# Shaping a nanobody against the F1 operon regulator

The target is the AraC/XylS-type helix-turn-helix domain of the F1 operon positive regulatory protein from Yersinia pestis.

Target sequence: NSIIQYIEENLESKFINIDCLVLYSGFSRRYLQISFKEYVGMPIGTYIRVRRASRAAALLRLTRLTIIEISAKLFYDSQQTFTREFKKIFGYTPRQYRMI

Starting nanobody: EVQLVESGGGVVQPGGSLRLSCAASGFTFSSYMMYWYRQAAGIERELIAAITSRGETNYVDSVKGRFTISRDNSENTMYLQMNSLRAEDTGLYYCARKKYSGYSNYSDGETVGSWGQGTLVTVSS

Folding the sequences together gives this model.
Amino acid sequence: NSIIQYIEENLESKFINIDCLVLYSGFSRRYLQISFKEYVGMPIGTYIRVRRASRAAALLRLTRLTIIEISAKLFYDSQQTFTREFKKIFGYTPRQYRMI
Amino acid sequence: EVQLVESGGGVVQPGGSLRLSCAASGFTFSSYMMYWYRQAAGIERELIAAITSRGETNYVDSVKGRFTISRDNSENTMYLQMNSLRAEDTGLYYCARKKYSGYSNYSDGETVGSWGQGTLVTVSS
């Protein structure tokens, strides 16, 4: 699926949200959301949030980037937003996750 | 009250250029992702460009390389520079603001929170 590939290829290079995918694909927002959920089995917004957090988890384990640098690299609104969203998905703050 | 006022539309020949402006008031402009949409006759409004609060841009393929979205946070204004205009670019151009500040969508289904009234661009020979 070209949408999945686009998301994966751009998590670190530019801001990705549903608007970016509408612009990339040329499909209406509604059609994109319905077809993505049918194909992937979850809402496209949820998919993006989970994939961004998963990429952050990899950076936390595989690099020495600071929490601020990872937040910026993955285009979170702020370090506070990053911490909150990461904890929702992984059950740990980014700092905690790095230490375990 | 949130207000978005577009200007700069007009009639141009194919190959010509126009610069659209969107003057914003009633909110902290620098904190919001902003959009340009267009609507041709008989067609649904189409998102064509977006710009984040930090200045990152995205474009639909049909305008890449020809249109440039930009913003001036000190003037509370967003711009669309349109070059190499084509007949198919004719339409009503709308400025729009993301529903919530920042650029993350933490709620499914909500993107635009506010719309301008639109400015007309006609590309004809």

The target site combines helices, bearing D19, L23, R29 and R49, with loops bearing F15, N17, F75 and D77. Numbering is sequential along each chain, with no antibody scheme. Every structure and binding effect here is computed rather than measured.

Each trial makes replacements in the parent, the best binder so far.

## Trial 1: N105Y

In CDR3, the third binding loop, N105 hydrogen-bonds through its backbone to target R49. Is predicted binding preserved, improved or reduced following N105Y?

Result: Reduced. The variant cannot be placed reliably, so contacts offer no explanation.

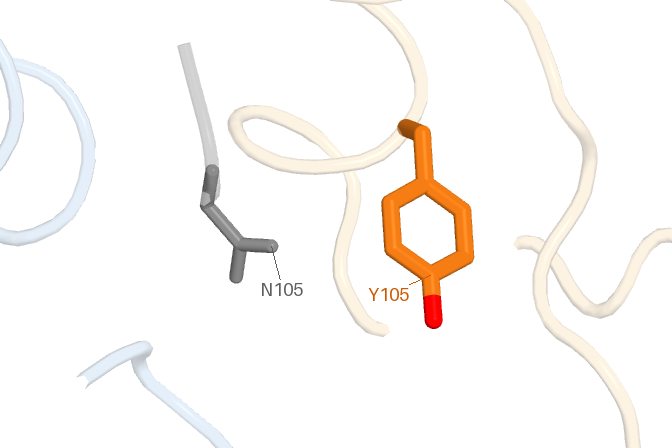
N105Y, with the old side chain gray and the new orange; target residues, otherwise blue, are too distant to appear. Here and below, any dashes link polar atoms that lie close in one sampled model; some don't hold up in repeat predictions, and the text doesn't count them.

## Trial 2: N58L, S101P, N105Y

N58 in CDR2 rests against target C20 and L23. In CDR3, S101 grazes target D77 and N105 bonds to target R49. What verdict would you give these replacements?

Result: Unfavourable; predicted binding goes down. Placement is again uncertain, and no single replacement can be blamed.

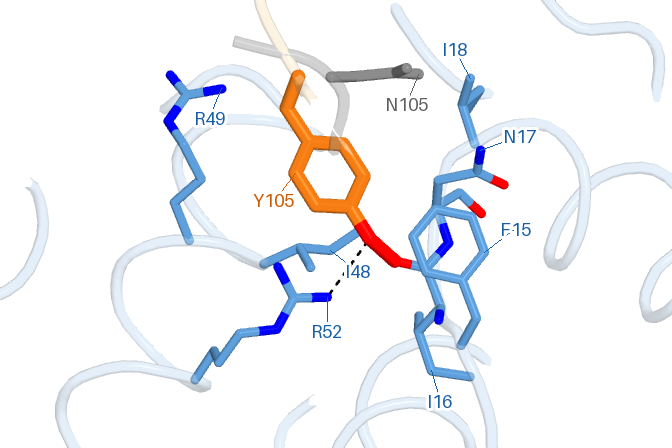
N105Y with target F15, N17, R49 and R52.

## Trial 3: N58Y

Tyrosine replaces the small amide touching target C20 and L23. If built, would this variant beat the parent?

Result: Most likely, yes, by prediction, and N58Y is carried forward. Y58 keeps both contacts, reaches target K14 and hydrogen-bonds to the target F15 backbone. Its ring plausibly covers more surface while its hydroxyl finds a polar partner. Binder K98 also gains a salt bridge to target D19.

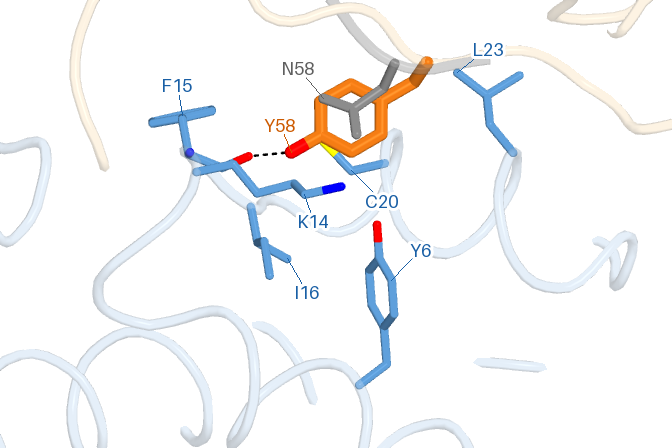
N58Y with target K14, F15, C20 and L23.

## Trial 4: K98S, S101P, Y103S

In CDR3, K98 pairs with target D19 but lies near the target's positive R29. S101 skims target D77, while Y103 touches target F15 and R52 and bonds to the I16 backbone. With these replacements, would binding get stronger?

Result: Yes, it is predicted to, and all three are kept. S98 has no lasting contact, P101 still skims target D77, and the S103 backbone bonds to that aspartate. Binder D108 gains target Q33, P43 and G45. Relief of charge repulsion may help, but no replacement is isolated.

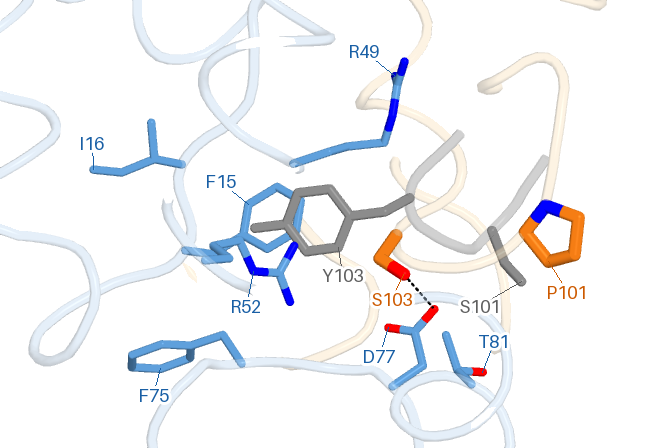
Y103S and S101P with target F15, I16, R52 and D77.

## Trial 5: Y106I

Y106 in CDR3 lies against target F15, N17, I48, R49 and R52, hydrogen-bonding to both arginines. Does Y106I preserve, improve or reduce modelled binding?

Result: Preserved; the parent stays. Isoleucine loses target N17 and R52 but keeps the others and adds G45, suggesting that the tyrosine ring is dispensable.

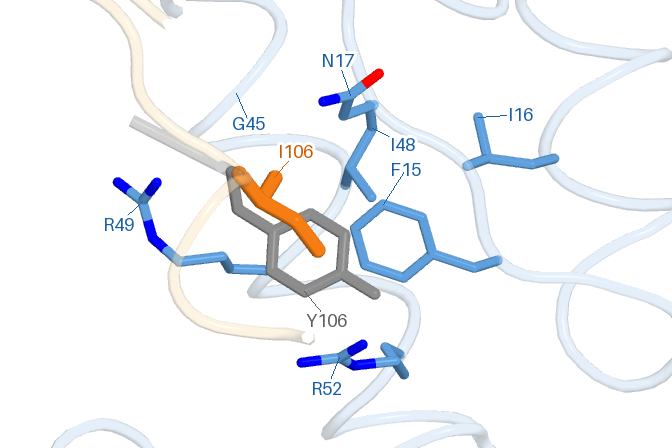
Y106I with target F15, I48, R49 and R52.

## Trial 6: G102K

G102 in CDR3 only brushes target D77. What is your verdict on lysine here?

Result: Neutral; predicted binding is flat and glycine stays. K102 scarcely reaches target F15 and D77 and forms no salt bridge, which may explain why its charge adds nothing.

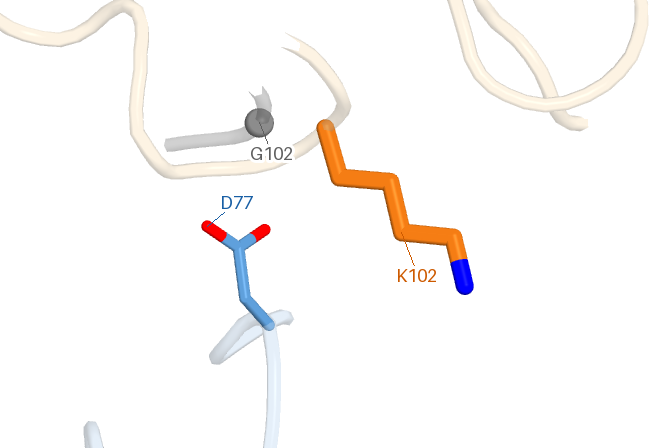
G102K with target D77.

## Trial 7: S31T, T52V, N105Y

S31 in CDR1 has no regular partner, T52 in CDR2 touches target F15, and the N105 backbone now bonds to target N17. Would this variant outbind the parent?

Result: Probably not; it is predicted to fall short. T31 remains unengaged, V52 retains its contact, and Y105 loses its bond. Every variant with N105Y has fared worse, making it the suspect, though the others may contribute.

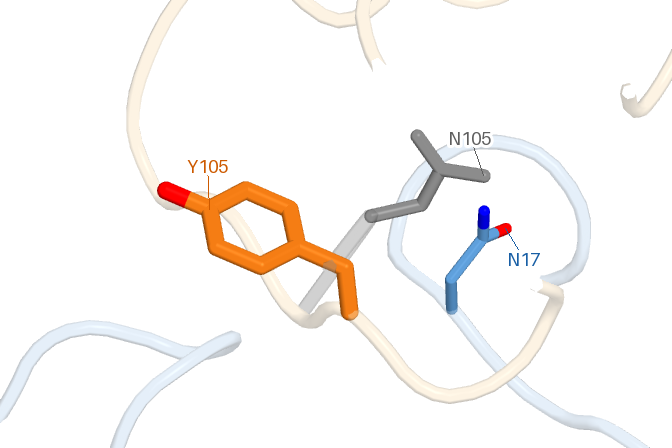
N105Y with target N17.

## Trial 8: Y35R, Y106I, S107W

Y35 in CDR1 hydrogen-bonds to target D19. Y106 covers the patch around target F15 and R49, and neighbouring S107 grazes target I18, R29 and R49. Would these replacements strengthen binding?

Result: No, predicted binding weakens greatly, and no reliable placement emerges. Since Y106I alone is tolerated, arginine near target R29 or the bulk of tryptophan may be responsible.

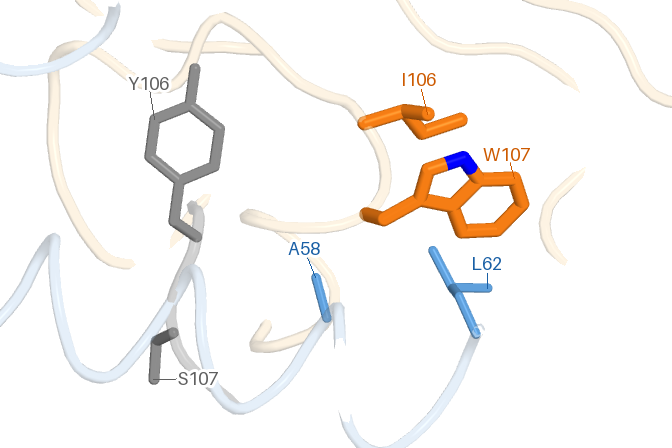
Y106I and S107W with target A58 and L62, the parent overlaid on the new pose.

## Trial 9: Y106N, S107D, T111S

Y106 and S107 start with those same contacts. T111, also in CDR3, presses against and hydrogen-bonds to target D19 and R29. Is predicted binding preserved, improved or reduced?

Result: Slightly improved, giving a new parent. The N106 backbone bonds to target R29, while D107 touches target N17 and G45 and bonds to the I18 backbone. S111 keeps both hydrogen bonds with less bulk. The loop may fit more comfortably, but the credit cannot be divided here.

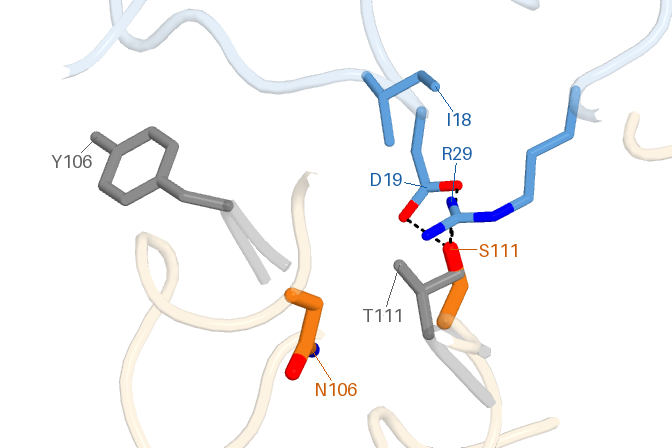
Y106N and T111S with target I18, D19 and R29, the parent overlaid on the new pose.

## Trial 10: D107L

D107 meets target N17, G45 and the I18 backbone. How would you judge leucine in its place?

Result: Unfavourable; computed binding drops. L107 contacts target F15, N17, I48 and R49, but binder L47 and Y58 lose target V22 and L23, respectively. The local hydrophobic gain may cost fit elsewhere.

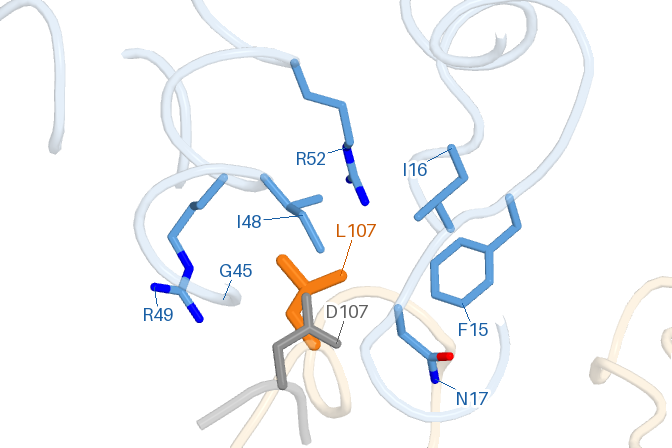
D107L with target F15, N17, I48 and R49.

## Trial 11: E56Q, S103W, N106Y

E56 in CDR2 touches target F75. S103 meets target F15, N17 and D77, and N106 bonds to target R29. Would this variant beat the parent?

Result: Probably not; they are predicted to be even, and the parent stays. Q56 adds target K14 and F15, W103 reaches target R49, R52 and Y76, and Y106 settles around target I16 and I48. These broader contacts bring no net benefit.

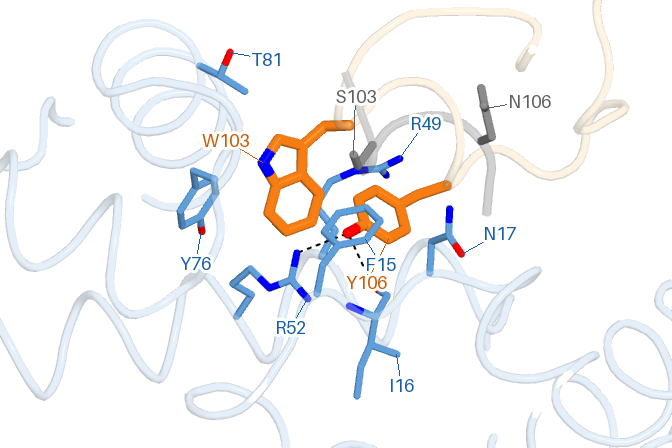
N106Y and S103W with target F15, R49, R52 and Y76, the parent overlaid on the new pose.

## Trial 12: E56Q

The glutamate beside target F75 becomes a neutral amide. With only this replacement, would binding get stronger?

Result: Yes, modelled binding strengthens, and E56Q joins the parent. Q56 exchanges target F75 for K14 and bonds to the F15 backbone. Unlike glutamate, glutamine can donate a hydrogen bond, a likely advantage here. Its companions in trial 11 apparently cancel the gain.

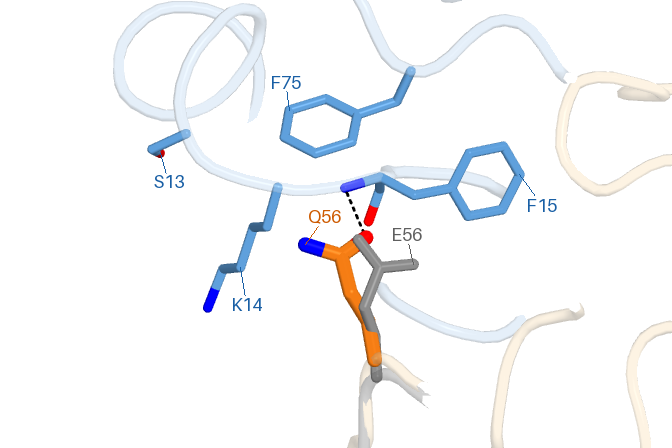
E56Q with target K14, F15 and F75.

## Trial 13: S111T

S111 hydrogen-bonds to target D19 and R29. Is predicted binding preserved, improved or reduced by restoring threonine?

Result: Probably reduced, so serine stays. Both bonds survive, but binder L47 loses target V22. The extra methyl may crowd the site.

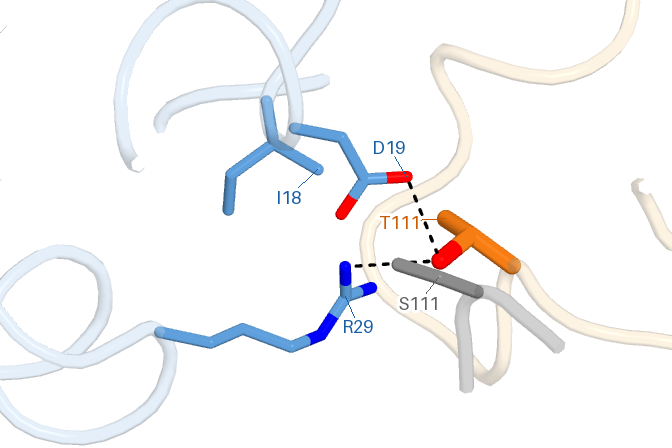
S111T with target I18, D19 and R29.

## Trial 14: S111E

Glutamate replaces the hydroxyl-bearing side chain linking target D19 and R29. What verdict would you give?

Result: Very unfavourable; predicted binding falls steeply. E111 holds neither partner, probably because it is too long and is repelled by target D19.

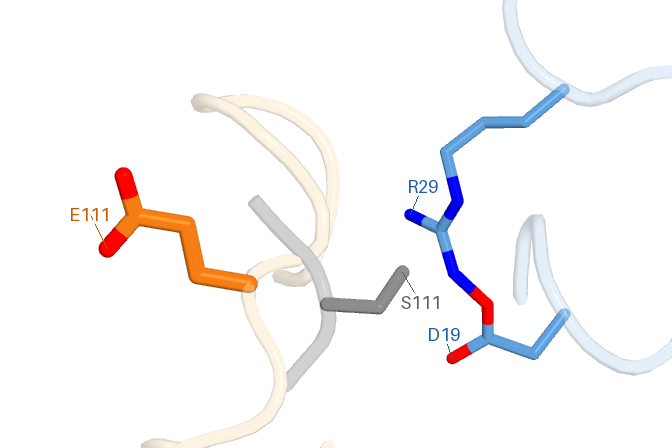
S111E with target D19 and R29.

## Trial 15: S111Y

Tyrosine replaces the same serine at target D19 and R29. If built, would this variant beat the parent?

Result: Probably not; it is predicted to fall far short. Y111 leans on target R29 but makes neither hydrogen bond. The ring presumably carries its hydroxyl beyond both partners.

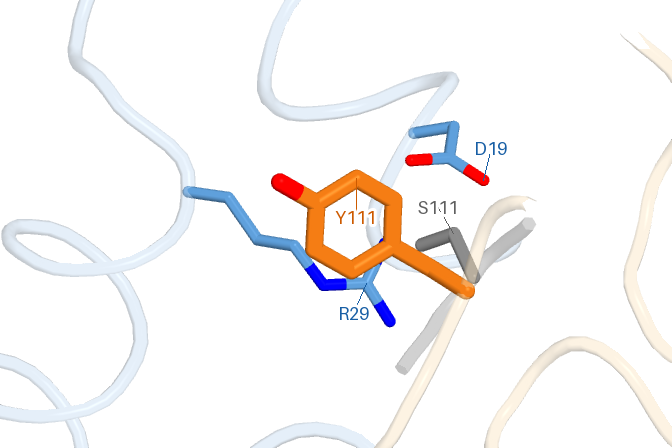
S111Y with target D19 and R29.

## Trial 16: Y58L, N106Y, S111N

Y58 engages target K14, F15, C20 and L23. N106 now contacts target R49, and S111 links target D19 and R29. Would replacing all three strengthen binding?

Result: No, it is expected to weaken greatly. L58 loses target K14 and the F15 bond, and N111 loses the bond to target R29. These losses plausibly outweigh the wider contacts of Y106, although none is isolated.

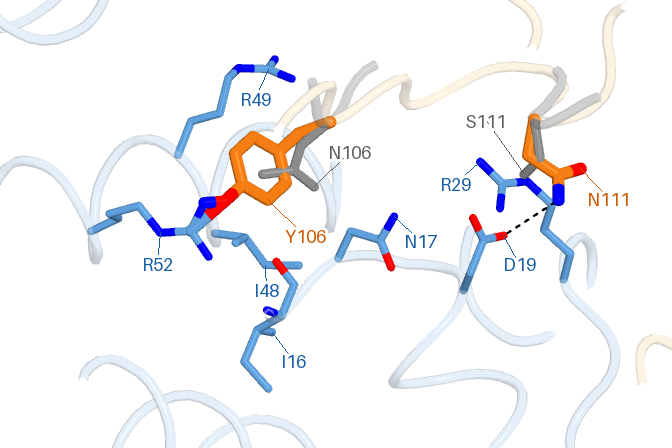
N106Y and S111N with target D19, R29, R49 and R52.

## Trial 17: G102H, N106T, D107Y

G102 skims target D77, N106 holds target R49, and D107 now only brushes target I18, R29 and R49. Is computed binding preserved, improved or reduced?

Result: Greatly reduced. Added bulk might distort CDR3, but the modelled complex is too uncertain to reveal a cause.

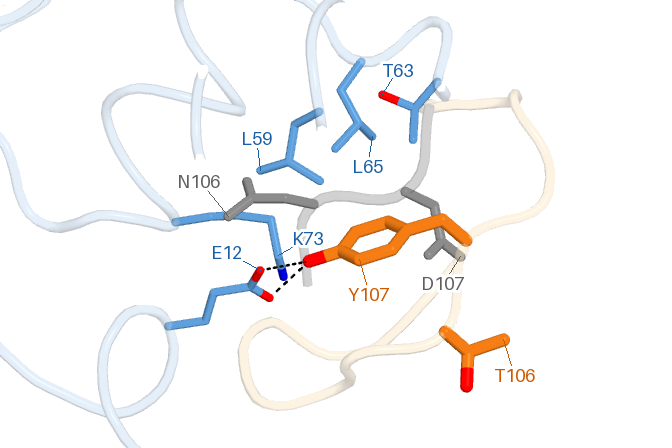
D107Y and N106T with target E12, L59, T63, L65 and K73, the parent overlaid on the new pose.

## Trial 18: S103Y, N106Y, S111T

S103 touches target F15 and bonds to D77. N106 meets target R49, and S111 bridges target D19 and R29. What is your verdict on this combination?

Result: Very unfavourable; predicted binding drops sharply. Y103 trades target D77 for I16, I48, R52 and F75, while Y106 loses the backbone bond to target R49. T111 keeps its bonds, but binder R54 and G109 lose theirs to target Y76 and R29, respectively. The larger side chains may together displace the loops.

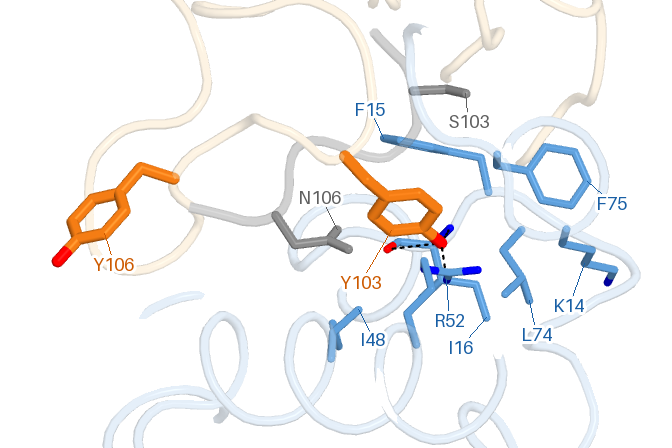
S103Y and N106Y with target F15, I16, R52 and F75, the parent overlaid on the new pose.

## Trial 19: D108N

D108 in CDR3 contacts target Q33 and P43 and bonds to the backbones of target I44, G45 and T46. Would the asparagine variant beat the parent?

Result: Probably not; it is predicted to fall short, with some doubt. N108 loses target P43 and I44, and binder S111 loses its bond to target R29. A carboxylate likely suits the exposed backbone NH groups at this helix's start better than an amide does.

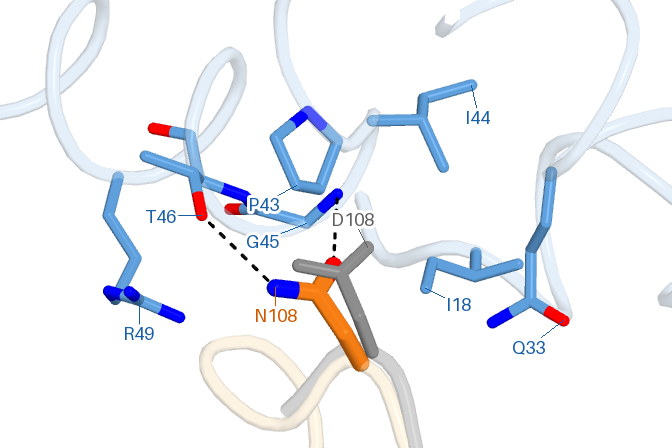
D108N with target Q33, P43, I44, G45 and T46.

## What this target wants

The best design comes from trial 12 and carries E56Q, N58Y, K98S, S101P, Y103S, Y106N, S107D and T111S. It is predicted to bind far better than the start, with moderate confidence in its interface.

Final sequence: EVQLVESGGGVVQPGGSLRLSCAASGFTFSSYMMYWYRQAAGIERELIAAITSRGQTYYVDSVKGRFTISRDNSENTMYLQMNSLRAEDTGLYYCARSKYPGSSNNDDGESVGSWGQGTLVTVSS

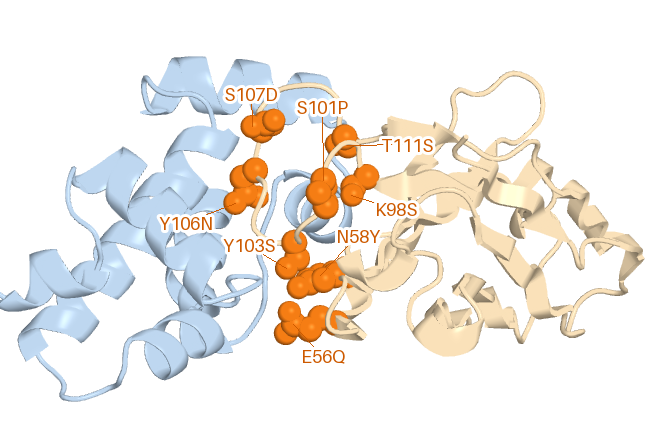
The final complex, with the target pale blue, the binder pale orange and changed side chains as orange spheres.

In CDR2, the predictions favour glutamine at 56 and tyrosine at 58, each beneficial as a single replacement and each reaching target K14 and the F15 backbone. Binder M33, Y35, L47 and T52 support them around target F15, D19 and L23, while binder R54 meets target F75.

In CDR3, they favour a small hydroxyl at 111, bridging target D19 and R29, and probably aspartate at 108, facing the target's I44–T46 backbone. Compact polar residues serve well at 103, 106 and 107, though much of that evidence comes from combined replacements.

The predictions argue against a long acidic or aromatic side chain at 111, tyrosine at 105 and leucine at 107. Overall, they favour well-placed hydrogen bonds over extra bulk in CDR3.